# Mutational analysis of a minibinder against an HTH cro/C1-type domain-containing protein

The target was a bacterial HTH cro/C1-type domain-containing protein.

Target sequence: MSELSVAIGRLIRIRRMQEKITQESLALQCGIDRSYMGRIERGEVNLTVLKLYEIANILQVNPRELLP

Starting binder sequence: GLEEMEARDDRILEKGLEELARYARKAARRGNVKLVGEVLAVIRESAKQMTPKGKARFKVWFPKLVAELIRLAKEAAAAQ

Here is the predicted structure of the unmutated complex.
Amino acid sequence: MSELSVAIGRLIRIRRMQEKITQESLALQCGIDRSYMGRIERGEVNLTVLKLYEIANILQVNPRELLP
Amino acid sequence: GLEEMEARDDRILEKGLEELARYARKAARRGNVKLVGEVLAVIRESAKQMTPKGKARFKVWFPKLVAELIRLAKEAAAAQ
């Protein structure tokens, strides 16, 4: 678990909650299961740039807002 | 088409890699070499998704970034 992945995951969770989207709904829109999205939000997964930008698009935020 | 999608992905990747490089430079200036390594790992993994043209540009850019990060980390160590 890296400091970077924890920071990114936390920002994803914060923005998802601000958009009032459930973890399950975000996972569905991303084409991954809920448990994997949970791992992403807890910083247990190192996201690639493309996946990060896909999540940002679904959350309707600038991808920079998901980088510390 | 496919060619246009791949070019768009390369532009997104390059933009994201520059943002990660900015973050890595900040970490290097603070002497946080562990975090620099974590960011470099994400950069290398993300570059695997580039087109051959994008990978060629990456092969020129990445060593320059690493050299810069090493220099910044050494400067931070000397200042402590």

All structures and binding outcomes were computed, not measured.

## 1. Leu13 to Met and Glu19 to Trp

Two mutations were made in the binder's first helix: Leu13 to Met and Glu19 to Trp. Leu13 had packed against target Val49 and Leu50, and Glu19 had formed a salt bridge with target Arg64. The predicted hold on the target was neither tighter nor looser, and the starting design was retained. Met13 kept the same partners, while Trp19 lay against target Arg64 and Leu67, and binder Val39 reached target Leu4. Added packing may have offset the lost salt bridge.

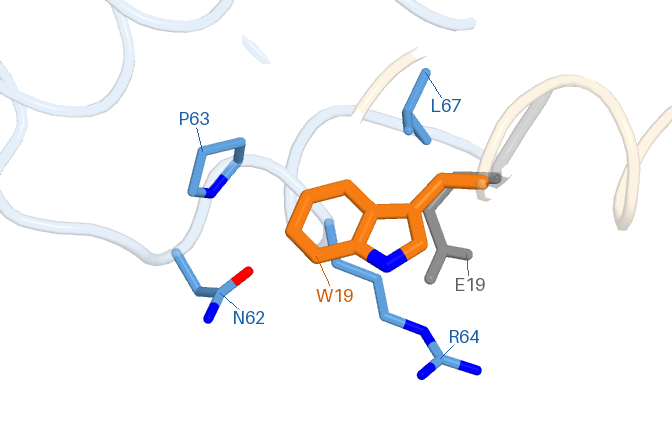
Binder Glu19 to Trp near target Arg64 and Leu67, with the old side chain in gray, the new one in orange and target residues in blue. Only one of the repeated predictions is pictured each time, with dashes for its possible hydrogen bonds; only those that persist from model to model count as bonds in the text.

## 2. Arg22 to Glu

Binder Arg22, whose positive charge on helix 1 lay close to that of target Arg64, was mutated to Glu. The mutation was predicted to be neutral for binding and was not kept. The model was too uncertain to show whether Glu22 paired with Arg64.

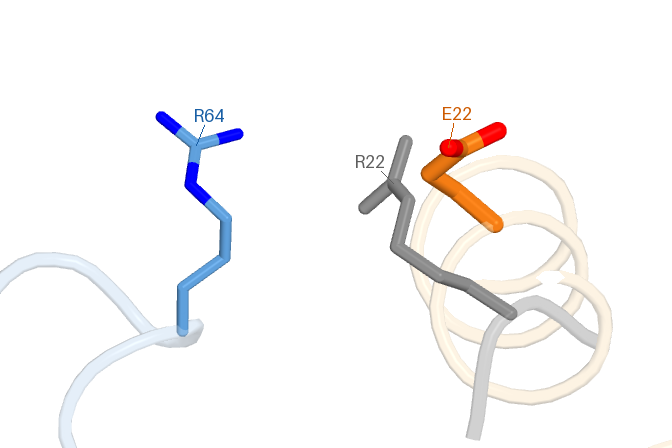
Binder Arg22 to Glu beside target Arg64.

## 3. Gln49 to Tyr

Binder Gln49, on helix 2, was mutated to Tyr. The glutamine had hydrogen-bonded to target Thr48 and rested against both it and target Leu50. The computed outcome was a decline in binding, and Gln49 stayed. No reliable placement emerged for the tyrosine, whose rigid ring may have been unable to reproduce the amide's fit.

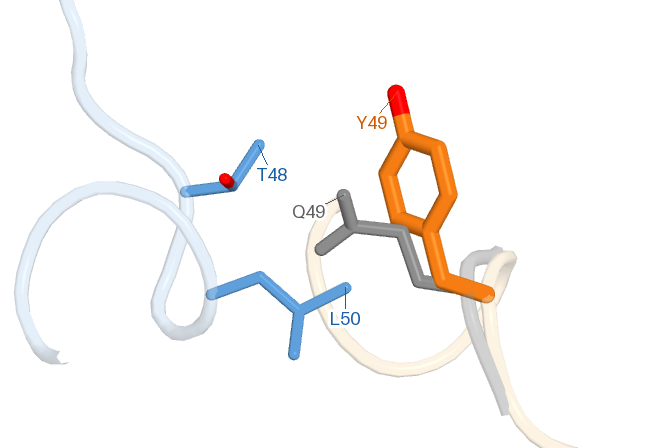
Binder Gln49 to Tyr with target Thr48 and Leu50.

## 4. Ile12 to Thr

Binder Ile12, on helix 1 against target Leu50 and Tyr53, was mutated to Thr. With this mutation, the binder was expected to bind about as tightly, and Ile12 was retained. The new contacts could not be assigned with confidence, although threonine's similar branching may have made it an adequate substitute.

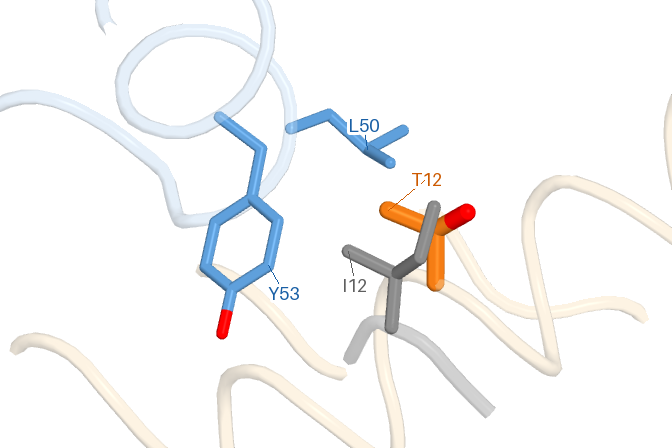
Binder Ile12 to Thr with target Leu50 and Tyr53.

## 5. Ser46 to Val

Binder Ser46, on helix 2, was mutated to Val. The serine had touched target Val49 and hydrogen-bonded to its backbone. The modelled hold became looser, and the mutation was dropped. The resulting geometry was uncertain, but a valine side chain cannot form hydrogen bonds, so the link to the target backbone was presumably lost.

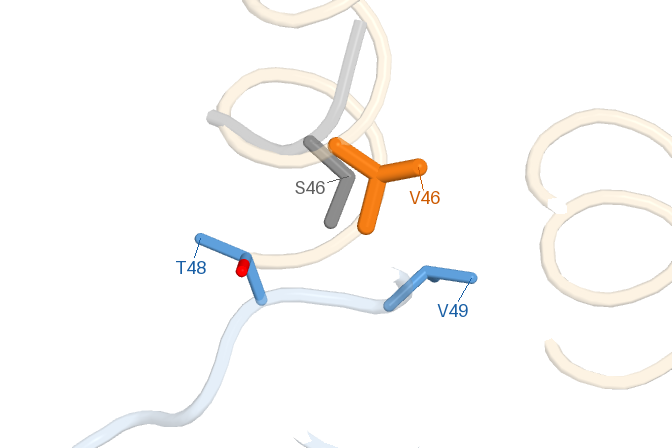
Binder Ser46 to Val, laid onto the earlier design's pose, with target Thr48 and Val49.

## 6. Glu18 to Gln

Binder Glu18, a helix 1 residue with no consistent target contact, was mutated to Gln. This was neutral for predicted binding and was not carried forward. Gln18 likewise found no steady partner, suggesting that the charge here mattered little to the interface.

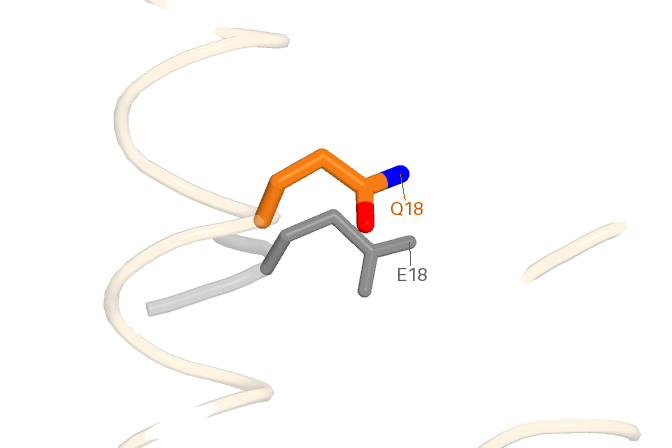
Binder Glu18 to Gln, with no target residue near enough to be drawn.

## 7. Leu13 to Phe and Leu35 to Ile

This design combined binder Leu13 to Phe with Leu35 to Ile. Leu13 had contacted target Val49 and Leu50, and Leu35, on helix 2, had contacted target Leu4. The predicted result was a decline in binding, so both leucines stayed. Neither new side chain was reliably placed. The larger ring or the altered branching may have disturbed packing, but their effects could not be separated.

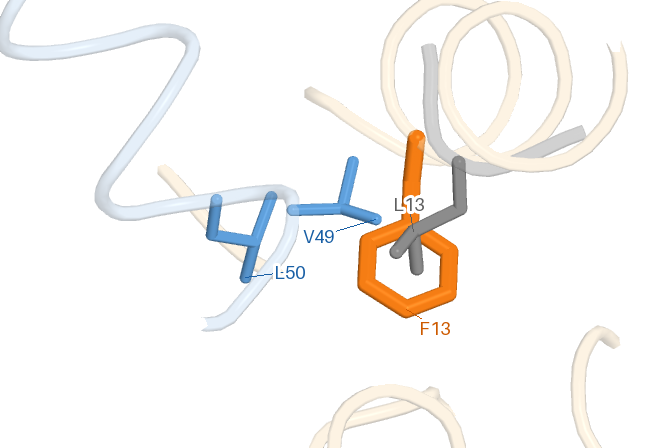
Binder Leu13 to Phe with target Val49 and Leu50.

## 8. Leu13 to Arg

Binder Leu13, seated against target Val49 and Leu50, was mutated to Arg. The binder was expected to bind less tightly, and the mutation was discarded. The model gave no dependable contacts for Arg13. A likely cause was the cost of burying a long, charged side chain against a nonpolar patch.

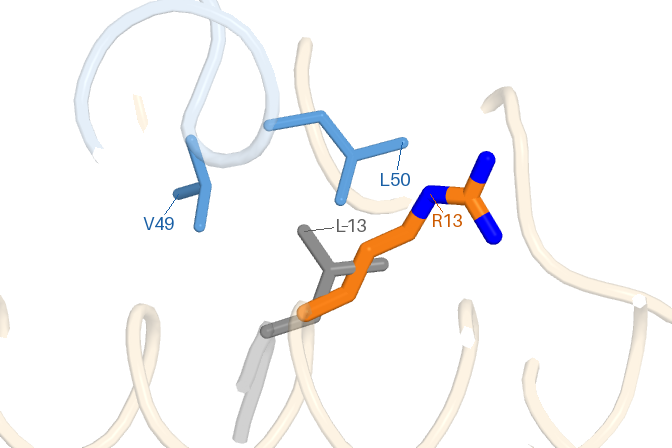
Binder Leu13 to Arg with target Val49 and Leu50.

## 9. Glu38 to Leu

Binder Glu38, on helix 2, was mutated to Leu. The glutamate had touched target Ser2 and hydrogen-bonded to the backbone of target Glu3 and Leu4. The predicted hold was looser, and Glu38 was kept. Although its position was unresolved, leucine cannot accept side-chain hydrogen bonds, which probably contributed to the decline.

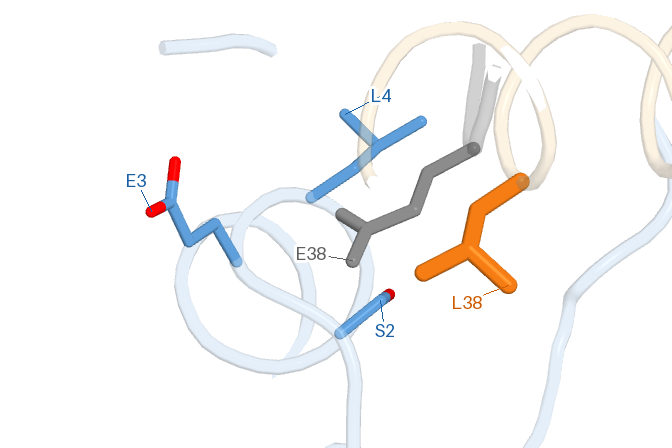
Binder Glu38 to Leu with target Ser2, Glu3 and Leu4.

## 10. Glu19 to Gln and Glu45 to His

The binder received Glu19 to Gln and Glu45 to His. Glu19 had been salt-bridged to target Arg64, whereas Glu45, on helix 2, had only grazed target Thr48. The pair was computed to be neutral for binding and was not adopted. Gln19 hydrogen-bonded to target Tyr53 and His45 packed against target Thr48, possibly compensating for the lost ion pair.

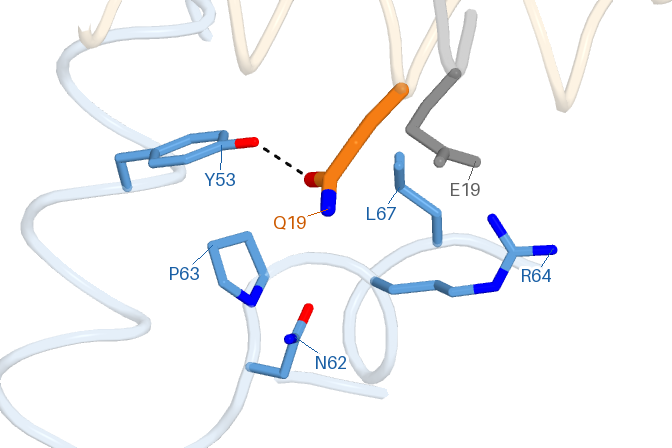
Binder Glu19 to Gln with target Tyr53, Arg64 and Leu67.

## 11. Ser46 to Asn

Binder Ser46, which touched target Val49 and hydrogen-bonded to its backbone, was mutated to Asn. The outcome was a large improvement in predicted binding, and this became the best design so far.

Asn46 kept both interactions. Elsewhere, binder Arg22 came against target Arg64, while binder Leu35 and Gln49 lost their packing with target Leu4 and Leu50, respectively, and binder Glu38 lost its hydrogen bond to target Leu4. These contacts did not explain the size of the gain. The longer amide may have met the target backbone with better geometry than serine, through a bond unavailable to valine.

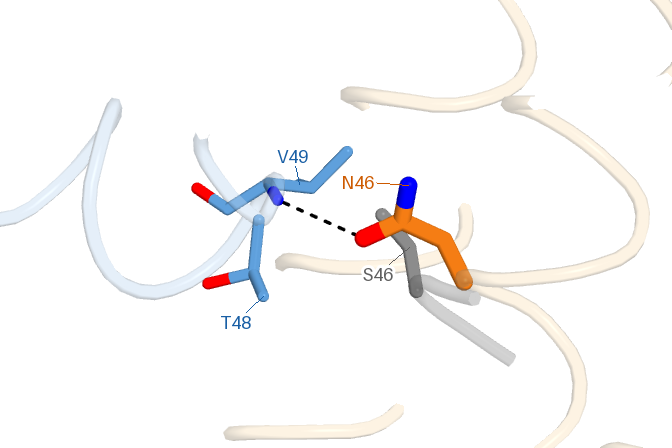
Binder Ser46 to Asn with target Thr48 and Val49.

## 12. Glu38 to Leu in the Asn46 background

Glu38 to Leu was tested in the binder carrying Asn46, where the glutamate only brushed target Ser2, Glu3 and Leu4. This design was expected to bind less tightly than the best design so far and was set aside. Leu38 contacted only target Ser2. Even a loosely engaged carboxylate apparently suited this polar stretch better than a hydrocarbon did.

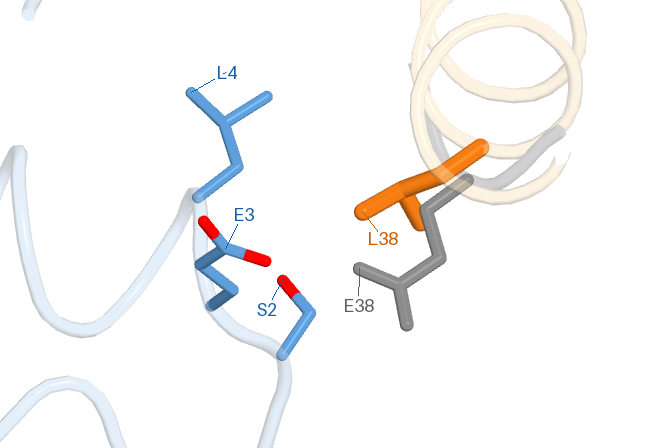
Binder Glu38 to Leu beside target Ser2, Glu3 and Leu4.

## 13. Lys15 to Asp and Asn32 to Arg

Binder Lys15 to Asp, on helix 1, was combined with Asn32 to Arg, in a loop. The old residues had made marginal contact with target Tyr53 and Glu3, respectively. The predicted hold was tighter, and both mutations joined Asn46 in the best design so far. Asp15 packed against target Tyr53 and hydrogen-bonded to it, while Arg32 formed a salt bridge with target Glu3. Either complementary pairing could have supplied the gain, as neither was tested alone.

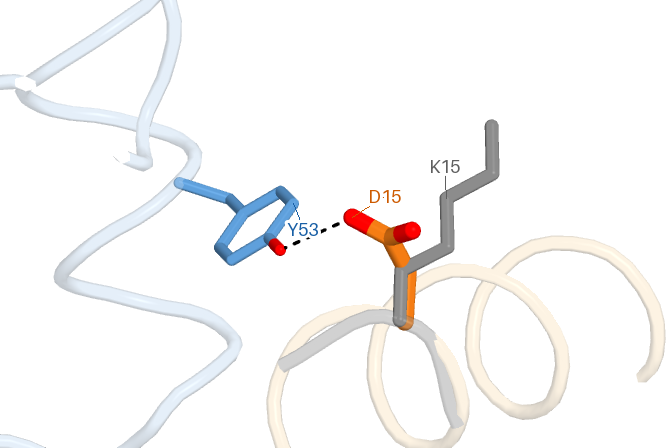
Binder Lys15 to Asp with target Tyr53.

## 14. Ile12 to Thr in the Asp15, Arg32 and Asn46 background

Binder Ile12, still against target Leu50 and Tyr53, was again mutated to Thr. The mutation was neutral for modelled binding and was not kept. Thr12 reached both partners, suggesting that a smaller branched side chain sufficed here.

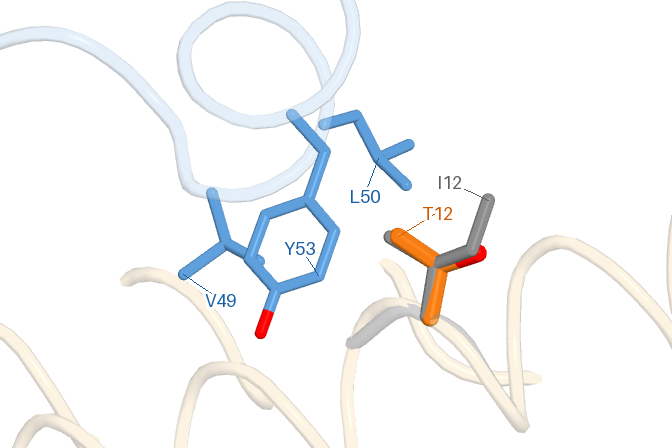
Binder Ile12 to Thr with target Val49, Leu50 and Tyr53.

## 15. Asp9 to Arg

Binder Asp9, on helix 1 against target Leu50, was mutated to Arg. The computed outcome was essentially no change in binding, and Asp9 remained. Arg9 touched the same leucine, so this contact probably depended little on the sign of the charge.

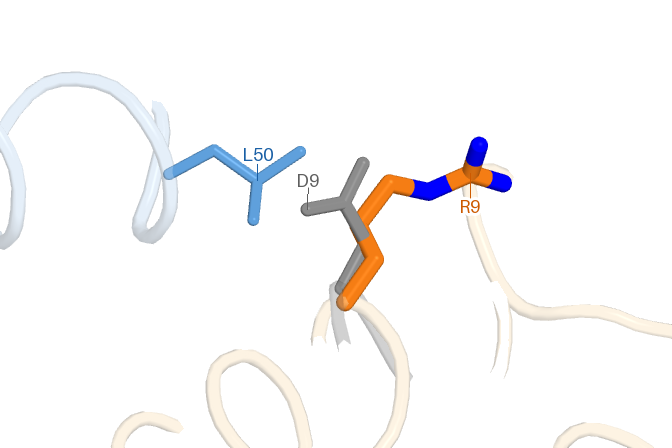
Binder Asp9 to Arg with target Leu50.

## 16. Tyr23 to Val

Binder Tyr23, on helix 1 against target Leu4 and Pro68, was mutated to Val. With this mutation, the binder was expected to bind more tightly, and it became the best design so far.

Val23 packed against target Leu67, which binder Glu19 no longer touched. Binder Leu35 regained target Leu4, and binder Glu38 contacted target Ser2 and hydrogen-bonded to the backbone of target Glu3. Removing the bulky ring may have let helix 2 settle against the target's N-terminal residues.

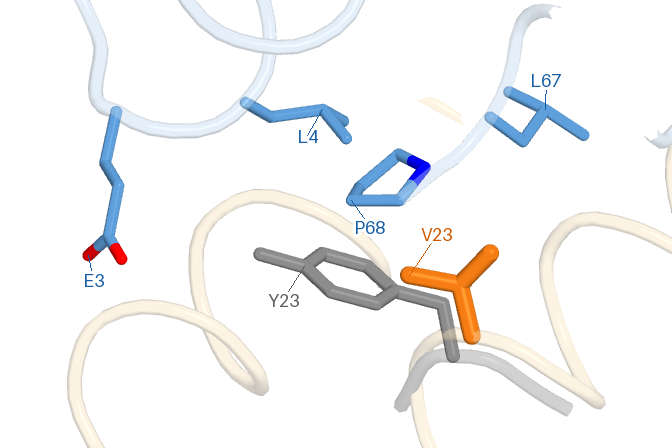
Binder Tyr23 to Val with target Glu3, Leu4, Leu67 and Pro68.

## 17. Glu38 to Asp

Binder Glu38 was mutated to Asp. It had packed against target Ser2 and the like-charged Glu3, and hydrogen-bonded to the target backbone at Glu3 and Leu4. The predicted hold was neither tighter nor looser, and Glu38 stayed. Asp38 retained only the Ser2 contact. Reduced repulsion may have balanced the lost hydrogen bonds, while aspartate, unlike leucine, kept the site polar.

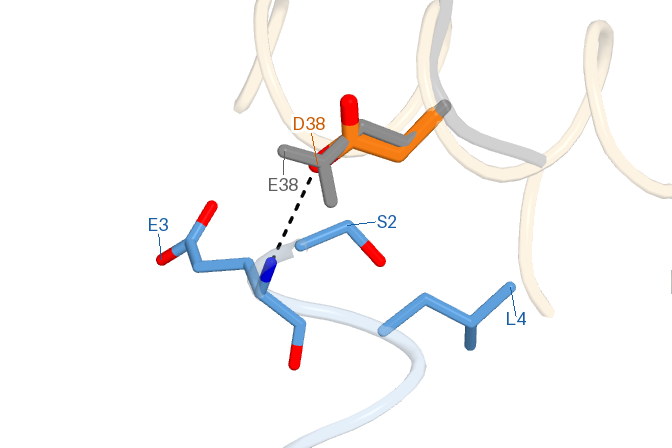
Binder Glu38 to Asp with target Ser2, Glu3 and Leu4.

## 18. Leu35 to Met

Binder Leu35, in contact with target Glu3 and Leu4, was mutated to Met. This was predicted to be neutral for binding and was not adopted. Met35 preserved both contacts, probably because its flexible nonpolar chain filled a similar space.

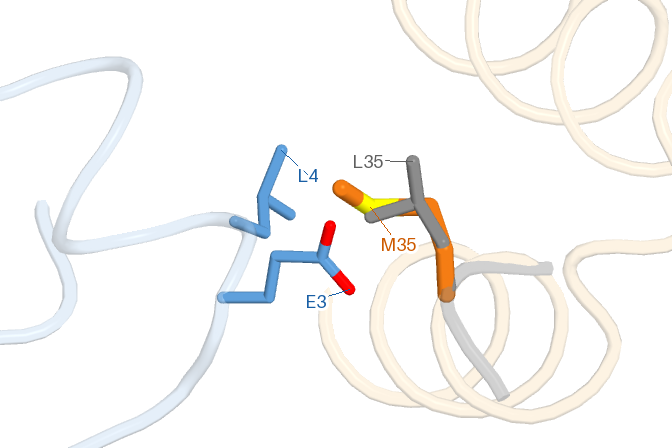
Binder Leu35 to Met with target Glu3 and Leu4.

## 19. Val23 to Leu

Binder Val23, which rested on target Leu67, was mutated to Leu. The result was no appreciable change in predicted binding, and Val23 was retained. Leu23 contacted target Pro68 instead, and binder Leu20 took up target Leu67. Binder Leu35 lost contact with target Glu3, as did binder Val39 with target Leu4. These shifts may have cancelled out, with either aliphatic residue fitting better than tyrosine.

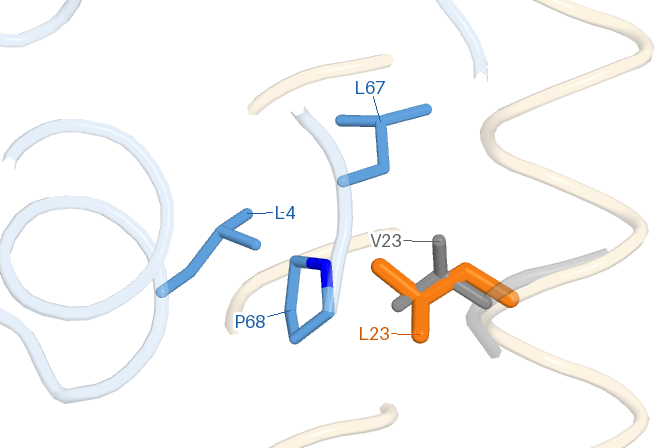
Binder Val23 to Leu with target Leu4, Leu67 and Pro68.

## Best design and interface preferences

The best design overall arose in design 16 and carried Lys15 to Asp, Tyr23 to Val, Asn32 to Arg and Ser46 to Asn. Its interface was modelled with confidence, and its predicted binding was far better than that of the starting design.

Final binder sequence: GLEEMEARDDRILEDGLEELARVARKAARRGRVKLVGEVLAVIRENAKQMTPKGKARFKVWFPKLVAELIRLAKEAAAAQ

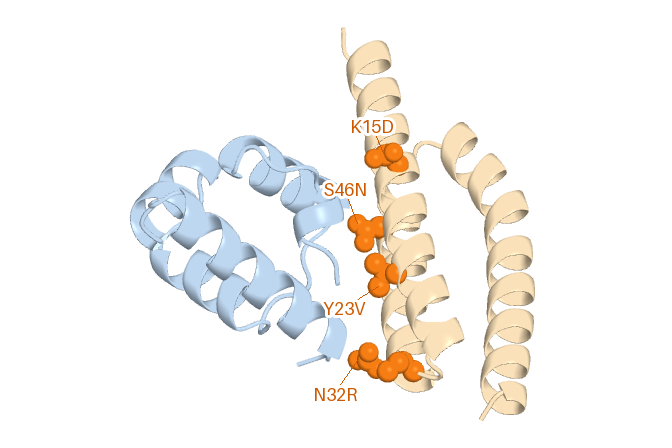
The whole final complex, with the target in pale blue, the binder in pale orange and side chains that differ from the start as orange spheres.

The predictions favored nonpolar packing supported by well-placed polar groups. The largest gain came at binder position 46, where Asn hydrogen-bonded to the backbone of target Val49. Binder Gln49 was preferred to Tyr beside target Thr48, and an acidic residue, Glu or Asp, suited binder position 38 near the target's N-terminus. Binder Asp15 and Arg32, facing target Tyr53 and Glu3, were favored as a pair.

For packing, the predictions favored modestly sized aliphatic binder residues: Leu13 against target Val49 and Leu50, Val or Leu at position 23 near target Leu67 and Pro68, and Leu or Met at position 35 against target Leu4. Binder positions 9, 12, 18 and 22 tolerated the mutations tried, as did 19 and 45 within double mutants, and Met13 was also accepted in a pair. The choices to avoid in the binder, according to the predictions, were nonpolar residues like Leu at 38 and Val at 46, Arg at 13, a tyrosine ring at 23 or 49, and Phe13 combined with Ile35.